User: What surface of its target, an arsenate reductase family protein, does this nanobody cover?

Target: MYDFYEYPKCSTCRKAKATLDNLDIDYKAIDIKLNPPTAEQFEKWFEEVPVKKFFNTSGLVYREMGLKDKLADLNEHEAAELLASNGMLVKRPLMVKDNKIVLIGFKEEAYQALAQ

Starting nanobody: DVQLVESGGGSVQAGGSLRLSCAASGKTWLIDAMGWFRQAPGKEREGVAAGNTDDGRTYYADSVKGRFTVSLDNAENTVYLQMNSLKPEDTALYYCAAFVIADGEDPLNGRPDYWGQGTQVTVSS

In silico complex, binder last:
Amino acid sequence: MYDFYEYPKCSTCRKAKATLDNLDIDYKAIDIKLNPPTAEQFEKWFEEVPVKKFFNTSGLVYREMGLKDKLADLNEHEAAELLASNGMLVKRPLMVKDNKIVLIGFKEEAYQALAQ
Amino acid sequence: DVQLVESGGGSVQAGGSLRLSCAASGKTWLIDAMGWFRQAPGKEREGVAAGNTDDGRTYYADSVKGRFTVSLDNAENTVYLQMNSLKPEDTALYYCAAFVIADGEDPLNGRPDYWGQGTQVTVSS
Repeated sequence: MYDFYEYPKCSTCRKAKATLDNLDIDYKAIDIKLNPPTAEQFEKWFEEVPVKKFFNTSGLVYREMGLKDKLADLNEHEAAELLASNGMLVKRPLMVKDNKIVLIGFKEEAYQALAQ
Repeated sequence: DVQLVESGGGSVQAGGSLRLSCAASGKTWLIDAMGWFRQAPGKEREGVAAGNTDDGRTYYADSVKGRFTVSLDNAENTVYLQMNSLKPEDTALYYCAAFVIADGEDPLNGRPDYWGQGTQVTVSS
């Protein structure tokens, strides 16, 4: 059973959800704005995935905060706290299983590989 | 992590062609763009060509437009560089590069997150 973190109004998330449904993959949808992952979860995930991959770099909040120039100055704890504080900063969709990152963003080939 | 392995380099006379390949392995779902940089002796590393793995957009340095073609095989996690009409000034060590973030800008203006070992291309007159 996957945790599928999404923003329901996001077209990319709708495509990913439709792909999961077509593959008959079980998931629990979680609204990332209302229930973002915790800072503790992000810190654990940073052990396996570059910190910057978790940020929604095309998002308005990211750009308004000027994070492109500031992200290198944050330690992992600070980055995790920031991501947990505002789910709109988080890259979506996220696929999580057993508290491990499976996929970030939507890539058709990567989602198709989940069924194999 | 992501590993990149180049192949296809070699020596060719001016006007000739070569095709470079670069296969990505590991956590390849991290990759948003792949491409090629090169470094001639005594010069700084420069962008050559790149492609976005999601929308397939391609980007080229002015010096190679019309002669080089970058292409992506997402199923094989592989990027190719077809180099035609080669000139002696194309002589360089060619590096495969991968980008974790592609935010709609030209990847050649950014800093890659992963590098290959490089493959030598030598073009004799």

Model: It covers a lysine-rich patch, including target Lys52, Lys53, Lys68 and Lys107, and a hydrophobic strand running from target Ile101 to Ile104. Residues are numbered sequentially along each chain, without an antibody scheme. All structures and changes in binding here are predictions, not measurements. Each variant edits the nanobody and is compared with the reference, the best design so far.

User: What does p.Ile31Arg/p.Asp32Tyr do in CDR1?

Model: Predicted affinity falls sharply, and no reliable pose emerges. In the reference, binder Ile31 makes a backbone hydrogen bond to target Lys107, while binder Asp32 forms salt bridges with target Lys53 and Lys107. Removing an acid and adding a positive charge beside these lysines is probably unfavorable.

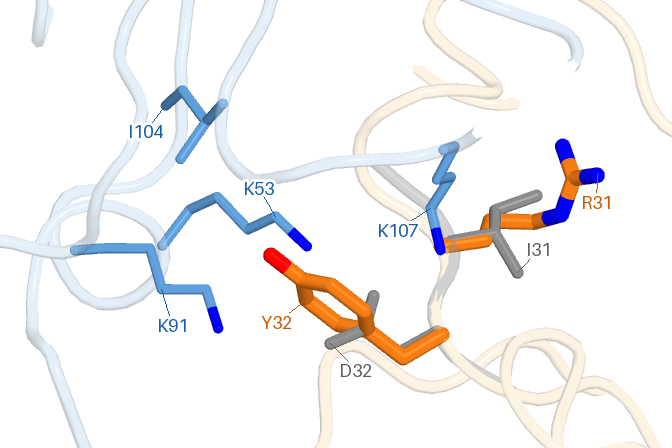
The p.Ile31Arg/p.Asp32Tyr variant is laid onto the reference pose, with old side chains gray, new ones orange and target residues, including Lys53 and Lys107, blue. Here and below, any dashes link polar atoms that lie close in one sampled model; some don't hold up in repeat predictions, and the text doesn't count them.

User: And p.Leu30Ile/p.Asp103Glu, in CDR1 and CDR3?

Model: Predicted binding is reduced. Binder Ile30 keeps leucine's packing against target Pro50 and Lys53 and its backbone hydrogen bond to the latter. The longer binder Glu103 hydrogen-bonds to target Thr57, which aspartate only grazed. These contacts do not explain the decline.

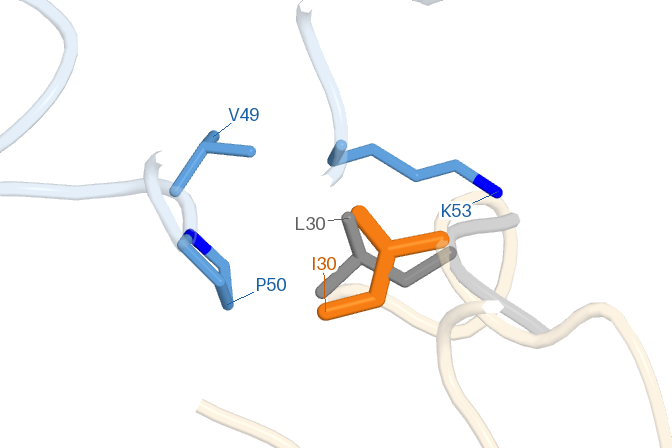
The p.Leu30Ile edit is shown with target Val49, Pro50 and Lys53.

User: How does p.Thr53Asp/p.Ile101His fare?

Model: It is a much poorer predicted binder, with an uncertain pose. In the reference, binder Thr53 in CDR2 hydrogen-bonds to target Lys107, and binder Ile101 in CDR3 rests against target Lys52, Lys53 and Thr57. A polar histidine ring may suit the lysines' hydrocarbon stems poorly, though the aspartate could also be responsible.

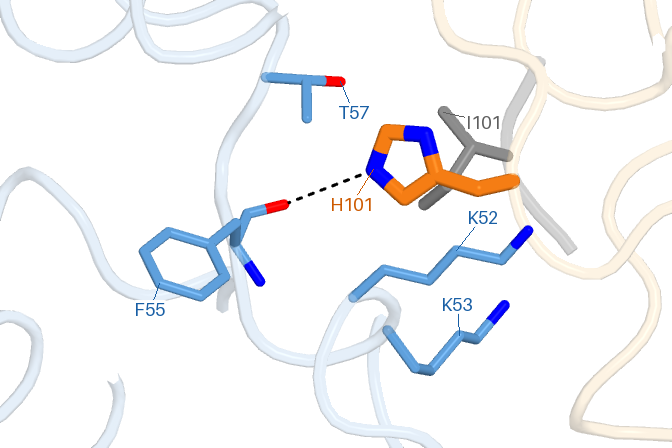
The p.Ile101His edit appears beside target Lys52, Lys53 and Thr57.

User: What about p.Thr53Pro/p.Asp54Glu, both in CDR2?

Model: Predicted affinity falls. Binder Pro53 has no hydroxyl and loses the hydrogen bond to target Lys107, whose salt bridge with binder Asp32 also goes. Either acid at binder position 54 merely brushes target Phe106, so the lost polar contacts are the likelier cause.

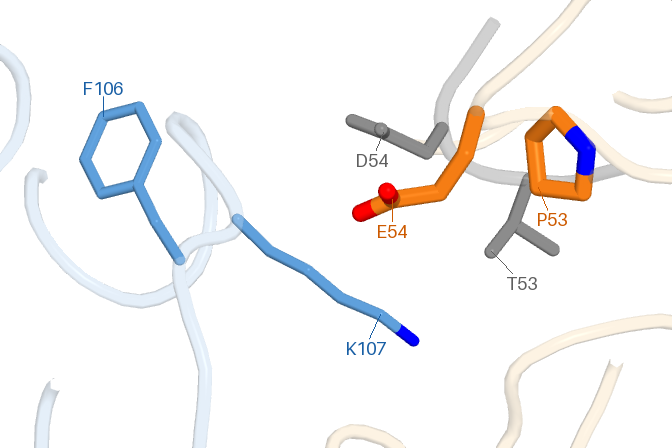
The p.Thr53Pro/p.Asp54Glu edits are drawn with target Phe106 and Lys107.

User: What happens with p.Asp113Thr/p.Tyr114Phe, at the end of CDR3?

Model: Predicted binding is greatly reduced, and the variant cannot be placed with confidence. Neutral threonine cannot replace the salt bridge from binder Asp113 to target Lys52. Binder Tyr114 had little contact with target Pro50, so the missing charge is the more obvious suspect.

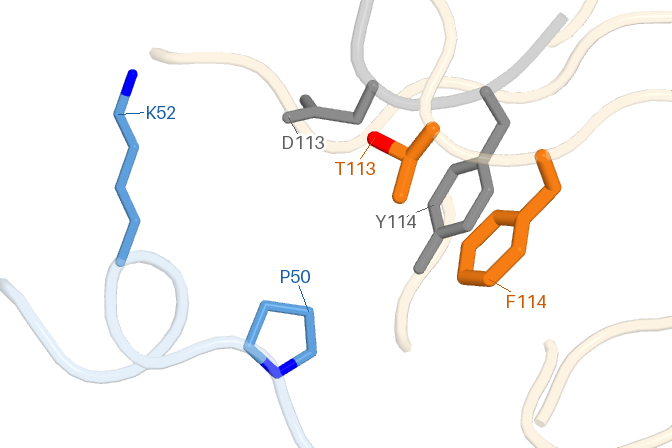
The p.Asp113Thr/p.Tyr114Phe edits are shown near target Pro50 and Lys52.

User: And p.Trp29Tyr/p.Asp113Gly?

Model: Predicted affinity drops steeply, leaving no dependable pose. Binder Trp29 in CDR1 lies against target Ile101, Leu103 and Ile104, and tyrosine offers that hydrophobic strand a smaller, more polar ring. Glycine also removes the acid that pairs with target Lys52. Either change could be costly.

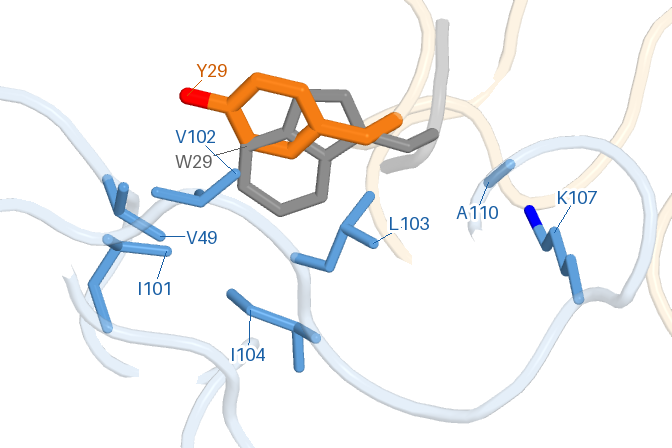
The p.Trp29Tyr edit is shown against target Ile101, Val102, Leu103 and Ile104.

User: What does p.Lys27Asn/p.Trp29Phe give?

Model: It gives a far poorer predicted binder, whose placement is unresolved. Binder Lys27 in CDR1 had both a salt bridge to target Glu48 and a hydrogen bond to its backbone, and asparagine is shorter and uncharged. Phenylalanine stays hydrophobic but may cover too little of the strand. Both tryptophan replacements come with another edit, so its own importance is an inference.

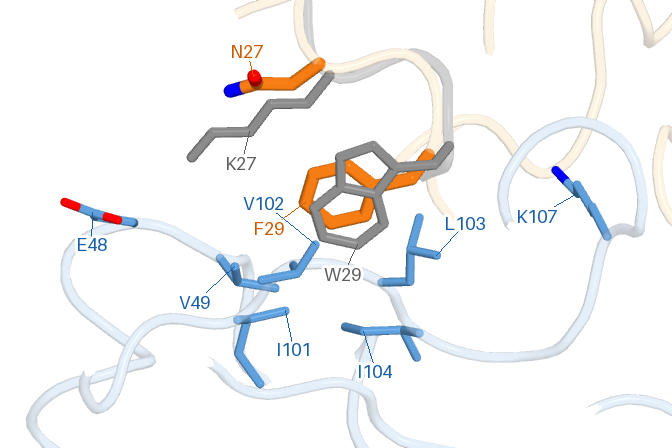
The p.Lys27Asn/p.Trp29Phe edits appear with target Glu48 and the strand from Ile101 to Ile104.

User: How about p.Ile101Ala/p.Asp113Trp?

Model: Predicted binding is reduced. The small binder Ala101 still touches target Lys52 but loses target Lys53 and Thr57. Binder Trp113 gives up the salt bridge to target Lys52 and leans on target Pro50.

Elsewhere, binder Asp103 pairs with target Lys52, and binder Asp54 replaces Asp32 as the partner of target Lys107. Such compensation may explain why this loss of binder Asp113 is milder than the earlier ones.

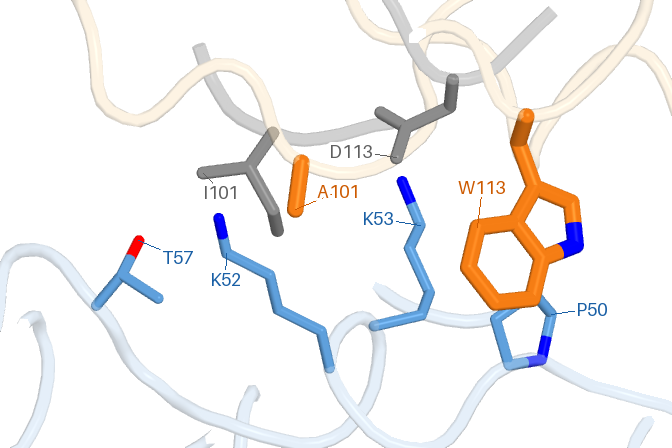
The p.Ile101Ala/p.Asp113Trp edits are drawn with target Pro50, Lys52, Lys53 and Thr57.

User: What comes of p.Thr28Tyr/p.Val100Ile, in CDR1 and CDR3?

Model: Predicted binding is improved, and this variant becomes the reference. Binder Thr28 had no lasting contact, whereas tyrosine reaches target Ala110 on a helix. Binder Val100 sat against target Lys53; the larger isoleucine also covers target Pro50 and Lys52, and its backbone hydrogen bond moves from Lys53 to Lys52.

Binder Ala102 and Glu105 gain packing against target Thr57 and Lys68, respectively. Binder Ile101 withdraws from target Lys52 and Lys53, and binder Asp32 loses its bridge to target Lys107. Added nonpolar contact plausibly outweighs these losses, but neither edit can take sole credit.

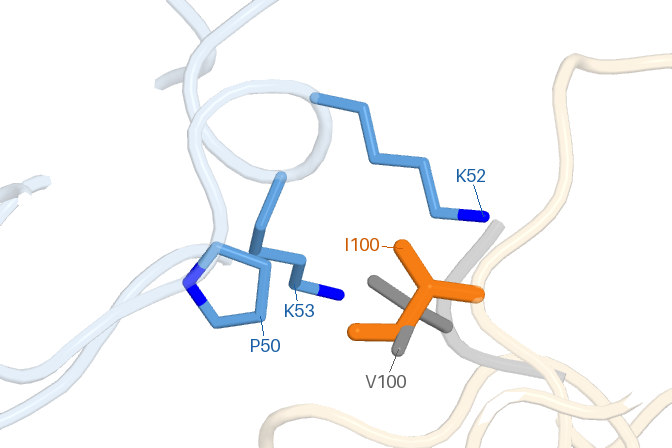
The p.Val100Ile edit is shown with target Pro50, Lys52 and Lys53.

User: What does p.Ala102Asn/p.Asp103Trp do to that reference?

Model: Predicted affinity falls a long way. In CDR3, binder Asn102 largely loses alanine's contact with target Thr57. Binder Asp103 had a backbone hydrogen bond to target Thr57 and touched target Ser58; tryptophan instead lies against target Thr57, Tyr62 and Lys68. Binder Glu105 stops packing against that lysine, and binder Leu30 leaves target Pro50. The bulky ring may disturb more than it adds.

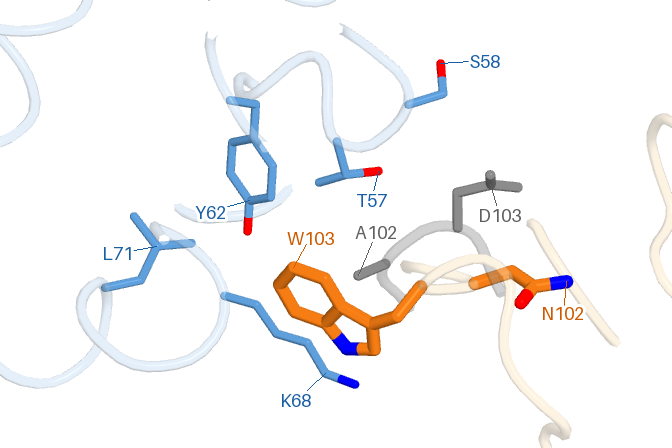
The p.Ala102Asn/p.Asp103Trp edits appear with target Thr57, Ser58, Tyr62 and Lys68.

User: And p.Tyr28Pro/p.Leu30Phe?

Model: This is a much poorer predicted binder, without a trustworthy pose. Proline removes the ring that met target Ala110 and constrains the CDR1 backbone. Phenylalanine may be too bulky where binder Leu30 fitted against target Pro50 and Lys53.

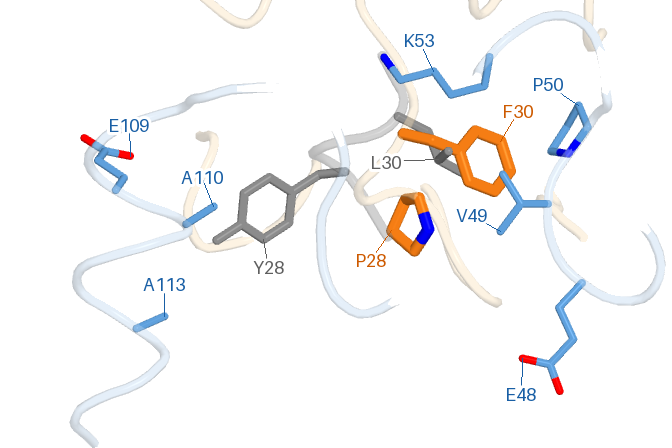
The p.Tyr28Pro/p.Leu30Phe edits are drawn with target Pro50, Lys53 and Ala110.

User: How does p.Tyr28Phe/p.Thr53Asp compare?

Model: Predicted binding is strongly reduced. Binder Phe28 loses target Ala110 and only skims target Lys107 and Glu109, hinting that tyrosine's hydroxyl helps seat the ring. Binder Asp53 turns threonine's hydrogen bond with target Lys107 into a salt bridge, and CDR3 contacts reshuffle. Both variants with this aspartate fare badly, so a matching charge is no guarantee, though neither isolates it.

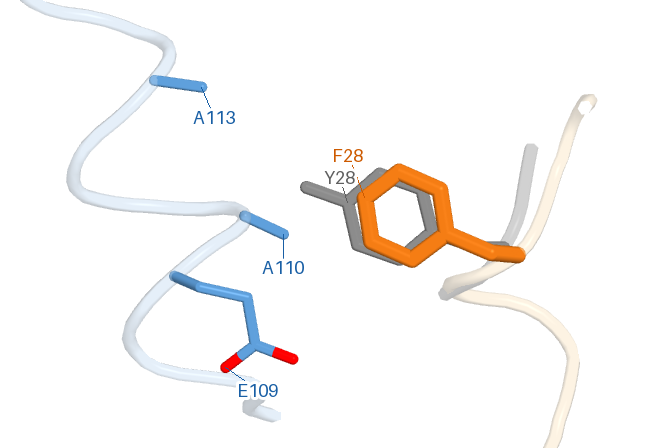
The p.Tyr28Phe edit is shown beside target Glu109, Ala110 and Ala113.

User: What about p.Tyr28Thr/p.Ala102Leu?

Model: Predicted affinity falls markedly. Binder Thr28 no longer reaches target Ala110, and binder Leu102, despite its size, loses alanine's contact with target Thr57. Binder Ile100 also leaves target Lys52, while binder Ile101 returns to target Lys52 and Lys53. Much of the packing gained with the current reference disappears, which may account for the drop.

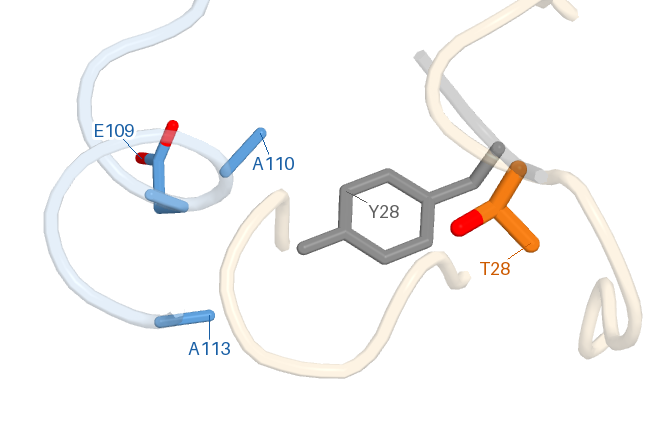
The p.Tyr28Thr edit appears with target Glu109, Ala110 and Ala113.

User: What does p.Ala33Val/p.Ile101Val do?

Model: Predicted affinity rises, making this the new reference. Binder Ile101 was only grazing target Thr57, whereas the shorter valine settles against target Lys52 and Thr57. The backbone hydrogen bond of binder Ile100 returns to target Lys53, while binder Leu30 loses target Pro50 and binder Ala102 loses target Thr57.

Valine may fit better beside binder Ile100. Neither residue at binder position 33, in CDR1, holds a contact with the target, but an indirect benefit remains possible.

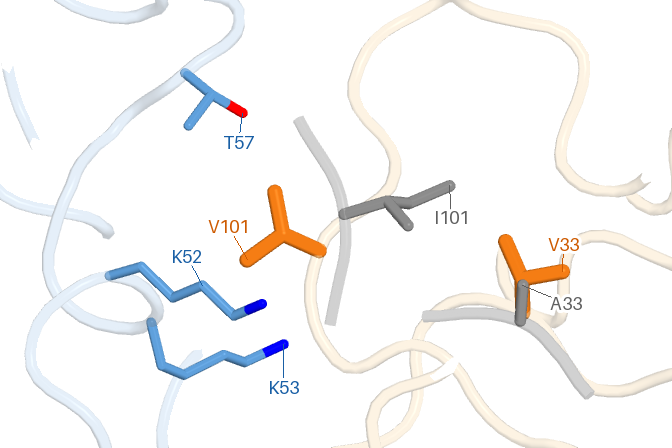
The p.Ala33Val/p.Ile101Val edits are shown with target Lys52, Lys53 and Thr57.

User: And p.Lys27Arg/p.Tyr28Gln?

Model: It is a poorer predicted binder. Binder Arg27 preserves lysine's hydrogen bond to the backbone of target Glu48. Binder Gln28, however, gives up target Ala110 for a glancing contact with target Lys107, and binder Trp29 loses target Ile101. Thinner hydrophobic packing by CDR1 seems the likely cause.

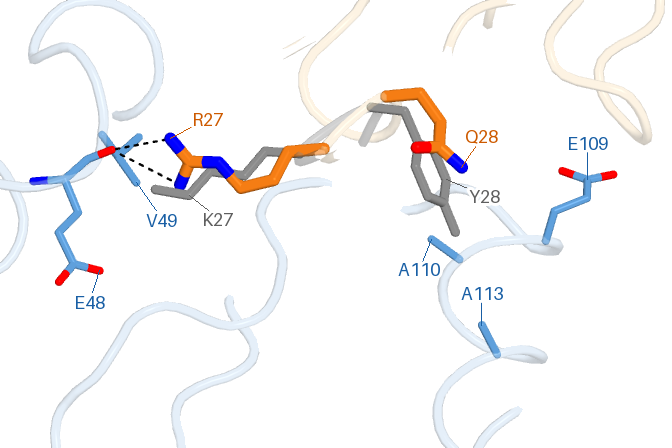
The p.Lys27Arg/p.Tyr28Gln edits are drawn with target Glu48, Glu109 and Ala110.

User: How does p.Leu30Pro/p.Ile100Ala fare?

Model: Predicted binding is heavily reduced, and no convincing pose is found. Binder Leu30 and Ile100 both press against target Lys53 and hydrogen-bond to it through their backbones. Proline may distort CDR1, while alanine is probably too small to span target Pro50, Lys52 and Lys53 as isoleucine does.

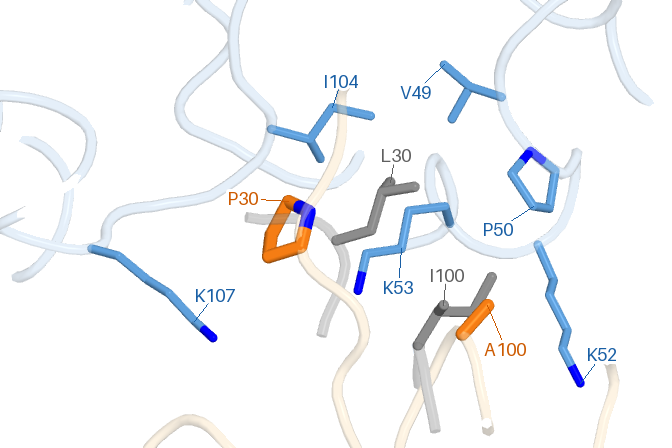
The p.Leu30Pro/p.Ile100Ala edits appear with target Pro50, Lys52 and Lys53.

User: What happens with p.Tyr28Thr/p.Val101Leu?

Model: Predicted affinity falls sharply. Binder Leu101 keeps valine's contacts with target Lys52 and Thr57, and binder Leu30 regains target Pro50. Binder Thr28 loses target Ala110 and hardly meets target Lys107. With other contacts preserved, the missing tyrosine is the leading explanation, although leucine's shape could contribute.

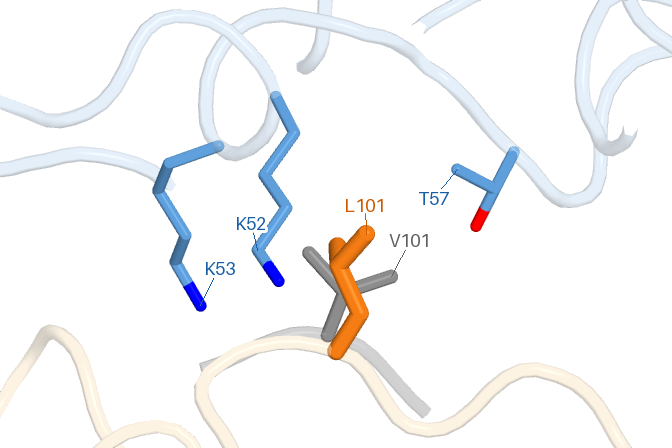
The p.Val101Leu edit is shown with target Lys52, Lys53 and Thr57.

User: Which design is best overall?

Model: The reference carrying p.Thr28Tyr/p.Ala33Val/p.Val100Ile/p.Ile101Val is a much better predicted binder than the starting nanobody, though its modelled interface is only moderately confident.

Final nanobody: DVQLVESGGGSVQAGGSLRLSCAASGKYWLIDVMGWFRQAPGKEREGVAAGNTDDGRTYYADSVKGRFTVSLDNAENTVYLQMNSLKPEDTALYYCAAFIVADGEDPLNGRPDYWGQGTQVTVSS

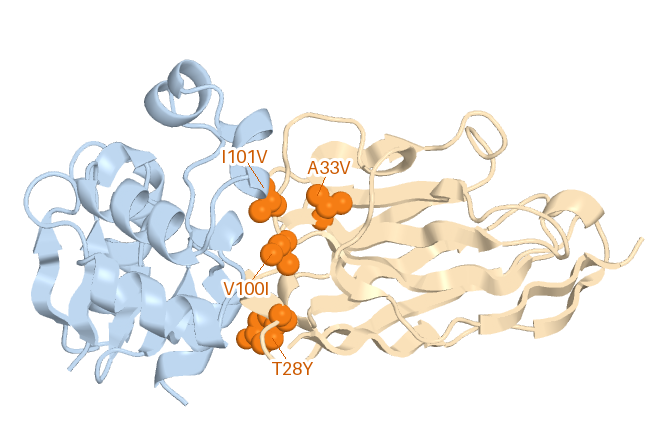
The whole final complex shows the target in pale blue and the binder in pale orange, with side chains that differ from the start as orange spheres.

User: What does this target want from a binder?

Model: The predictions favor large aromatics in CDR1: binder Tyr28 against target Ala110, and binder Trp29 across the target strand from Ile101 to Ile104. They favor moderately sized aliphatic side chains around target Pro50, Lys52, Lys53 and Thr57, supplied by binder Leu30, Ile100 and Val101.

Polar contacts complete the favored interface. Binder Asp32, Glu105 and Asp113 pair with target Lys53, Lys68 and Lys52, respectively. Binder Thr53 and the backbone of binder Ile31 hydrogen-bond to target Lys107, and binder Lys27 reaches the backbone of target Glu48.

Because every edit comes paired, individual preferences remain inferences. The predictions argue against replacing the two aromatics, removing the acids at binder positions 32 and 113, putting proline into CDR1 or CDR2, and adding bulk at binder positions 102 and 103.